How can a nanobody grip a surface that mixes charged side chains with exposed backbone and a few hydrophobic groups? Burying a charge costs energy unless a partner replaces the water around it, and added bulk helps only where there is room. The target here is an HTH HARE-type domain-containing protein from a Verrucomicrobiota bacterium.

Target sequence: MTKEELIFKKSELQRQIGALKQKVEAIDRVLEMLAEDGPTAASTGRYTKMSVANAIVDFLSRTPGEFMHVSGIAAALKLGGIKSKSPNFTTIVSSTCNRLATGKKQKLVRGKQAGPKTFAFAVPERLDRKE

Starting nanobody: EVQLVESGGGVVQPGGSLRLSCVASRIDYILKQVAWYRQTPGNQRDWLATITSYGSTYYADSVKGRFTVSRDNAKNTVYLQMNSLRPEDTALYYCRDTRNNYWGQGTLVTVSS

All structures and binding outcomes here are computed, and none is measured. Numbering runs sequentially along each chain, without an antibody numbering scheme. Each candidate edits the binder and is compared with the reference, the best design so far.

## Candidate 1: position 52

What does Thr52Arg do in CDR2?

Prediction: affinity falls sharply. Thr52 lies against target Glu25 and hydrogen-bonds to it, whereas the arginine variant cannot be placed reliably. Opposite charges might seem a natural match, but arginine may be too long for this close contact.

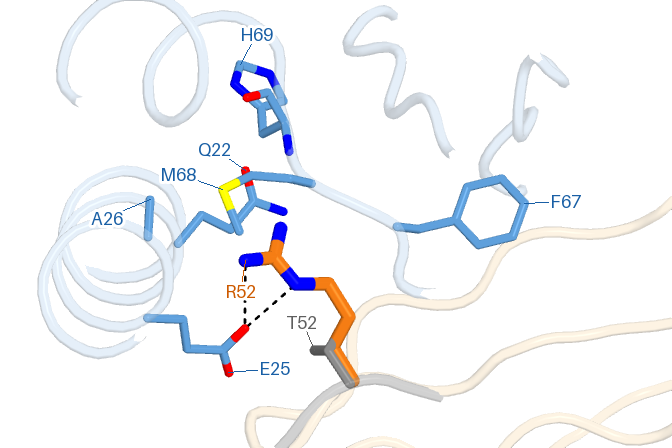
Thr52Arg near target Gln22, Glu25 and Phe67, with the old side chain gray, the new one orange and target residues blue. These views use one predicted model apiece and draw its polar contacts as dashes; a bond that most other predictions lack is treated as absent in the text.

## Candidate 2: position 56

How does Ser56Arg, also in CDR2, fare?

Prediction: the modelled interaction gets weaker. Ser56 hydrogen-bonds to target Gln22, and with arginine the pose becomes uncertain. Crowding is a possible cause, as is repulsion from nearby target Lys21.

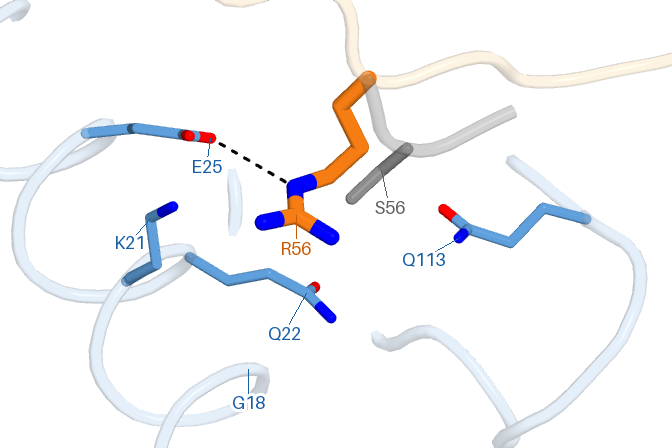
Ser56Arg beside target Lys21, Gln22 and Glu25.

## Candidate 3: positions 50, 96 and 99

What happens with Thr50Met in CDR2 plus Arg96Gly and Arg99Tyr in CDR3?

Prediction: this is a much poorer predicted binder, with no dependable pose. In the reference, Thr50 touches target Phe67. Arg96 forms a salt bridge with target Glu125 and hydrogen-bonds to the Pro64 backbone, while Arg99 pairs with target Glu32 and Glu66. Losing these charges plausibly hurts, though no edit is isolated.

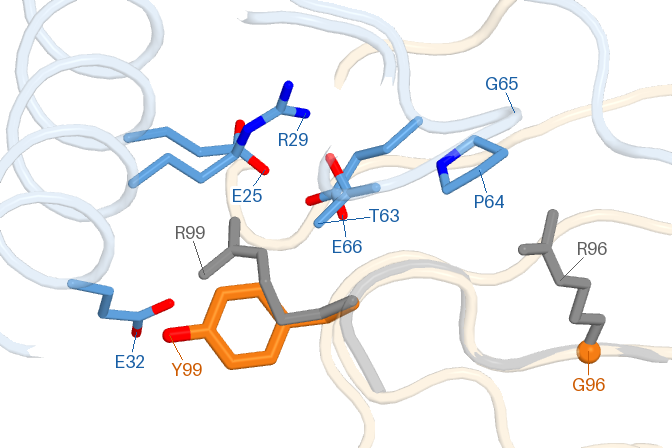
Arg99Tyr and Arg96Gly, laid onto the earlier pose, near target Glu32, Pro64 and Glu66.

## Candidate 4: positions 96 and 99

What about Arg96Asn with Arg99Trp?

Prediction: affinity again decreases steeply. The new contacts are uncertain, but neither side chain can form a salt bridge. Any relief from the like charge of target Arg29, beside binder position 99, seems too small to compensate.

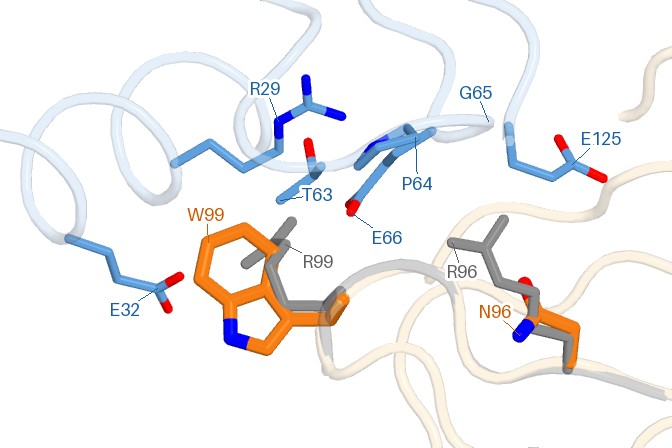
Arg99Trp and Arg96Asn, laid onto the earlier pose, near target Arg29, Glu66 and Glu125.

## Candidate 5: positions 52 and 53

How do Thr52Ser and Ser53Lys affect CDR2?

Prediction: affinity rises, and both edits enter the reference. Ser52 keeps the hydrogen bond to target Glu25, as does the backbone at position 53. These unchanged contacts do not explain the gain, although lysine's charge may suit the acidic face of this target helix.

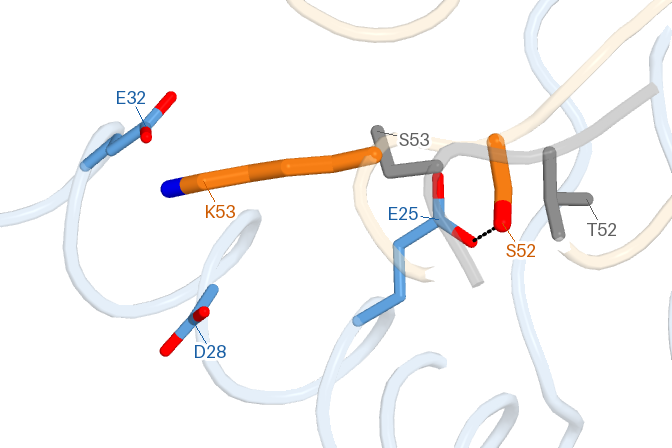
Thr52Ser and Ser53Lys beside target Glu25, Asp28 and Glu32.

## Candidate 6: positions 33 and 53

What follows from Gln33Phe in CDR1 with Lys53His?

Prediction: the modelled interaction gets far weaker, and the pose is unresolved. Gln33 hydrogen-bonds to target Glu25 and the Phe67 backbone, which phenylalanine's ring cannot do. Histidine also gives up most of lysine's charge, so either edit could be responsible.

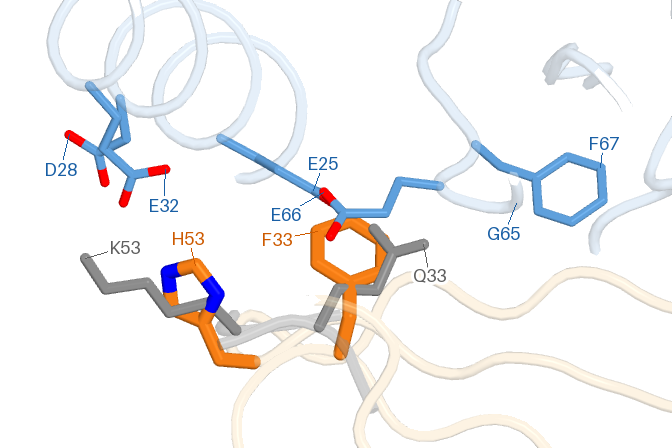
Gln33Phe and Lys53His near target Glu25, Glu32 and Phe67.

## Candidate 7: positions 31, 54 and 100

How does a candidate with Leu31Phe, Tyr54Ser and Asn100Tyr, one in each CDR, compare?

Prediction: it is a poorer predicted binder. Tyr54 covers target Lys21, Val24, Glu25 and Asp28 and hydrogen-bonds to Asp28; serine bonds only to Glu25. Lost coverage may matter, but the other edits could contribute despite making no lasting target contact.

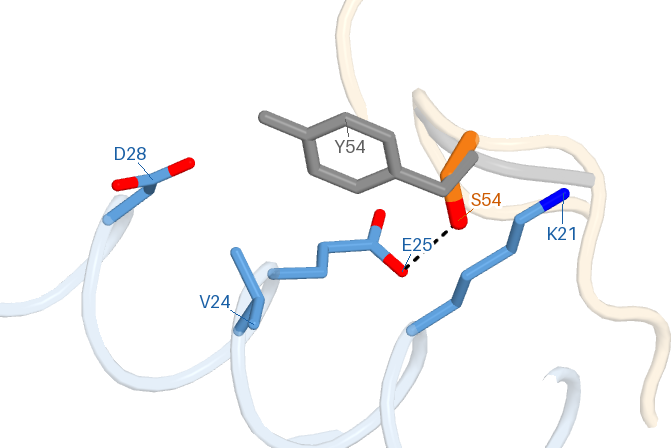
Tyr54Ser beside target Lys21, Val24, Glu25 and Asp28.

## Candidate 8: positions 33 and 99

What is the effect of Gln33His with Arg99Tyr?

Prediction: affinity falls a long way, and no trustworthy pose emerges. Histidine may not reproduce Gln33's bond to the target Phe67 backbone, and tyrosine cannot replace Arg99's salt bridges with target Glu32 and Glu66.

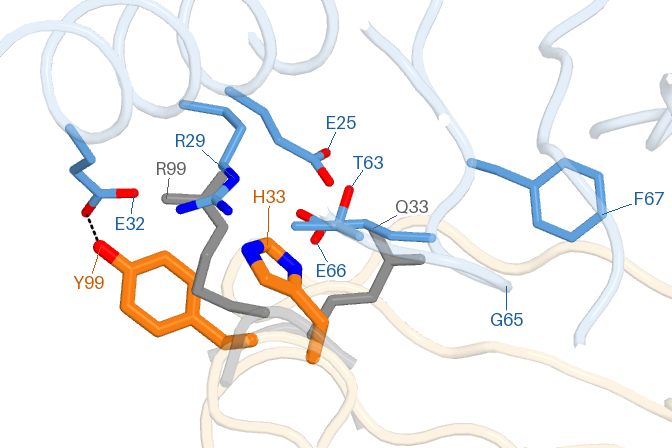
Arg99Tyr and Gln33His near target Glu32, Glu66 and Phe67.

## Candidate 9: positions 57, 58 and 98

How do Thr57Ser, Tyr58Met and Thr98Ser work together?

Prediction: the modelled interaction gets much weaker, leaving the placement in doubt. Tyr58 rests against target Phe67, Gly111, Gln113 and Ala120 and hydrogen-bonds to Gln22. Thr57 grazes target Gln113, and Thr98 meets Gly65 and Glu66. The flat ring may be the greatest loss, but the edits cannot be separated.

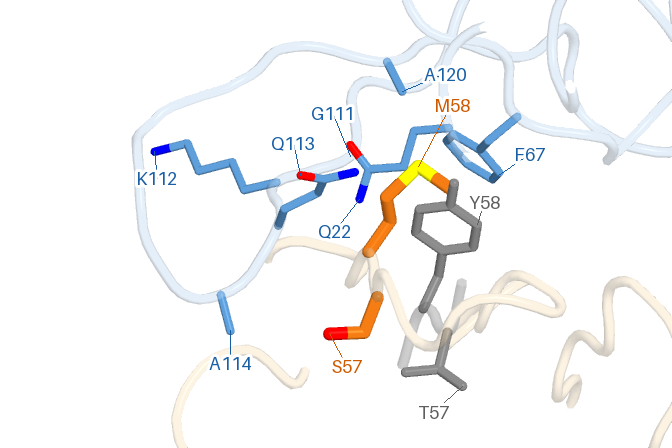
Tyr58Met and Thr57Ser near target Phe67, Gly111, Gln113 and Ala120.

## Candidate 10: positions 58, 98 and 99

Where do Tyr58Leu, Thr98Asn and Arg99Asn lead?

Prediction: affinity decreases greatly, without a reliable pose. Leucine lacks Tyr58's ring and hydroxyl, while CDR3 loses the charge that pairs with target Glu32 and Glu66. Both losses could contribute, as could the reshaping of position 98.

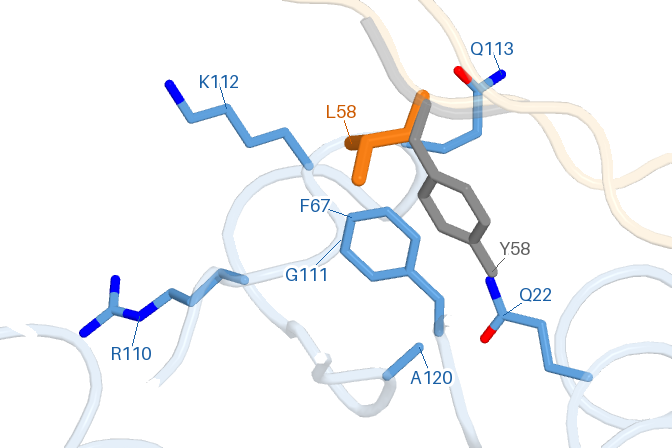
Tyr58Leu, laid onto the earlier pose, near target Phe67, Gly111 and Gln113.

## Candidate 11: position 31

What does Leu31Phe do alone?

Prediction: affinity falls. Neither side chain stays in touch with the target, so contacts offer no explanation. This edit may account for some of candidate 7's decline, which therefore cannot be pinned on Tyr54Ser.

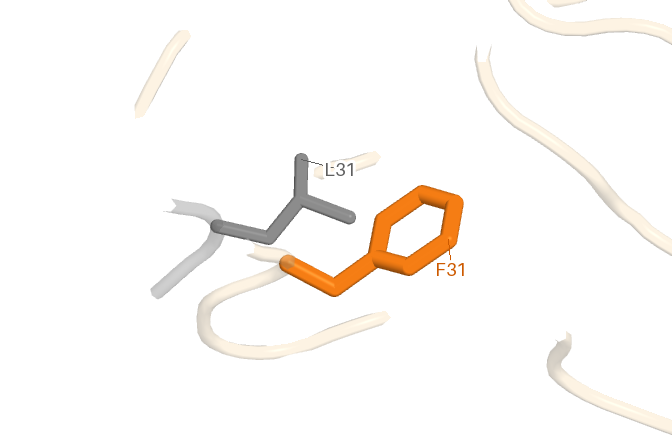
Leu31Phe, with no target residue close enough to be drawn.

## Candidate 12: positions 59, 96 and 99

What comes of Tyr59Glu, Arg96Thr and Arg99Asn?

Prediction: the result is a far poorer predicted binder of uncertain pose. Tyr59 only brushes target Lys112. Glutamate might attract that lysine, but removing both arginines probably costs more at this acid-rich site.

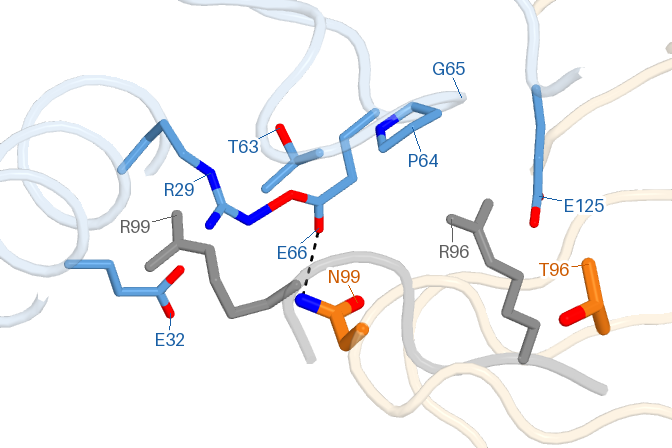
Arg99Asn and Arg96Thr near target Glu32, Glu66 and Glu125.

## Candidate 13: positions 30, 56 and 59

How does the binder respond to Ile30Thr in CDR1 with Ser56Ala and Tyr59Trp in CDR2?

Prediction: the modelled interaction gets stronger, and all these edits carry forward. Ala56 settles against target Gln22, which Ser56 only skims in the outgoing reference. Trp59 lies along target Gln113 and Ala114, and its backbone hydrogen-bonds to that of Lys112. Position 30 stays out of steady contact. Closer CDR2 packing may explain the shared gain.

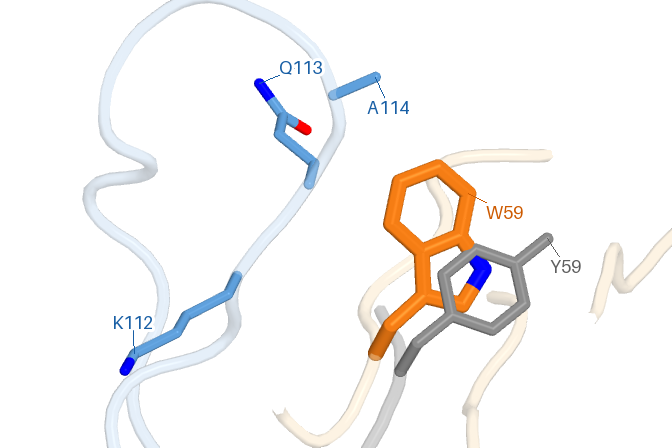
Tyr59Trp beside target Lys112, Gln113 and Ala114.

## Candidate 14: position 100

What does Asn100Tyr do by itself in CDR3?

Prediction: affinity increases, making this the reference. Asn100 has no lasting target contact, and tyrosine only grazes target Glu36, while binder Arg99 loses a salt bridge to that residue. The contacts leave the gain unexplained. Candidate 7 also carried this edit, showing how a combination can hide a useful change.

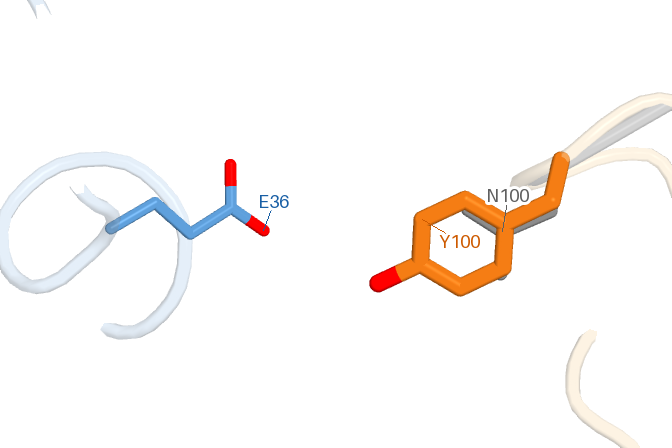
Asn100Tyr near target Glu36.

## Candidate 15: positions 33, 54 and 56

What happens with Gln33Trp, Tyr54Asn and Ala56His?

Prediction: affinity falls heavily, and the binder's position is unclear. Larger rings may crowd the contacts of Gln33 with target Glu66 and Phe67, and of Ala56 with Gln22. Asparagine probably covers less of target Lys21 and Glu25 than Tyr54 does.

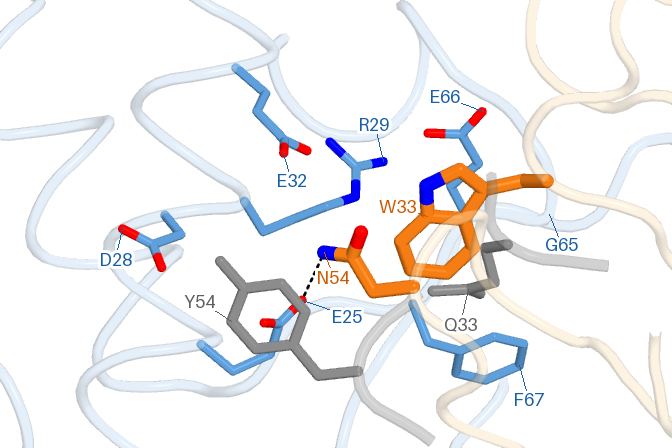
Gln33Trp and Tyr54Asn near target Glu25, Asp28, Glu66 and Phe67.

## Candidate 16: position 53

How does Lys53His fare on its own?

Prediction: the modelled interaction gets much weaker. In this reference, Lys53 forms a salt bridge with target Glu32. Histidine loses it, keeping only the backbone bond to Glu25. Elsewhere, binder Thr57, Asp61 and Arg96 lose contacts with target Gln113, Lys112 and Glu125, respectively. Lysine's reach and charge appear to steady the wider interface.

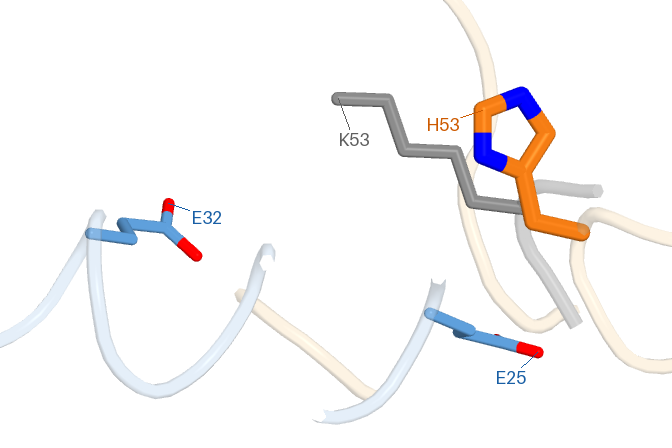
Lys53His beside target Glu25 and Glu32.

## Candidate 17: position 59

What does the reversal Trp59Tyr do?

Prediction: affinity decreases. Tyrosine just brushes target Lys112, giving up the backbone bond and the packing along Lys112 to Ala114. Binder Asp61 also loses contact with Lys112. This isolates a benefit of tryptophan, whose broader ring probably seats CDR2 against this loop.

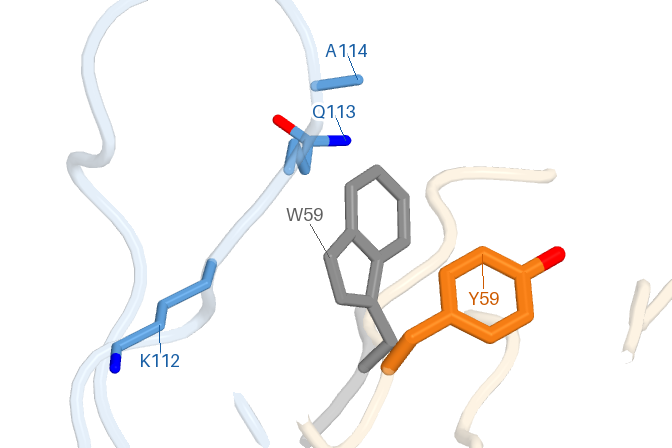
Trp59Tyr beside target Lys112, Gln113 and Ala114.

## What the predictions favor

Candidate 14 is the best design, carrying Ile30Thr, Thr52Ser, Ser53Lys, Ser56Ala, Tyr59Trp and Asn100Tyr. It is a far better predicted binder than the start, with a confidently modelled interface.

Final sequence: EVQLVESGGGVVQPGGSLRLSCVASRIDYTLKQVAWYRQTPGNQRDWLATISKYGATYWADSVKGRFTVSRDNAKNTVYLQMNSLRPEDTALYYCRDTRYNYWGQGTLVTVSS

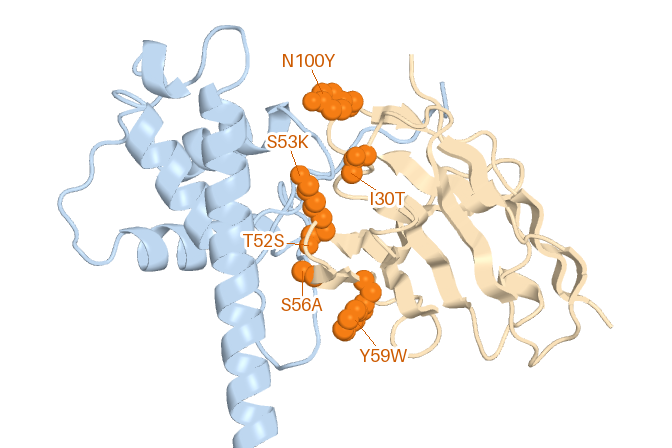
The final complex, with the target pale blue, the binder pale orange and side chains that differ from the start as orange spheres.

The predictions favor long, positive side chains facing the target's glutamates: binder Lys53 for Glu32, Arg99 for Glu32 and Glu66, and Arg96 for Glu125. Only Lys53 is tested alone, but every combination removing an arginine fares much worse.

They also favor broad aromatic contacts, with binder Trp59 along the target's Lys112 loop and, on less direct evidence, Tyr58 against Phe67 and Tyr54 on the helix. Binder Gln33 supplies a hydrogen bond to the target Phe67 backbone. Framework Tyr37, Arg45, Trp47 and Trp103, never edited, complete the interface around target Phe67, Glu125 and Leu127. Tyrosine is preferred at binder position 100, for unclear reasons.

Small side chains suit binder positions 52 and 56: a hydroxyl for target Glu25 and alanine for Gln22. The predictions argue against arginine at either position, histidine at 53, phenylalanine at 31 and, more tentatively, rings at 33.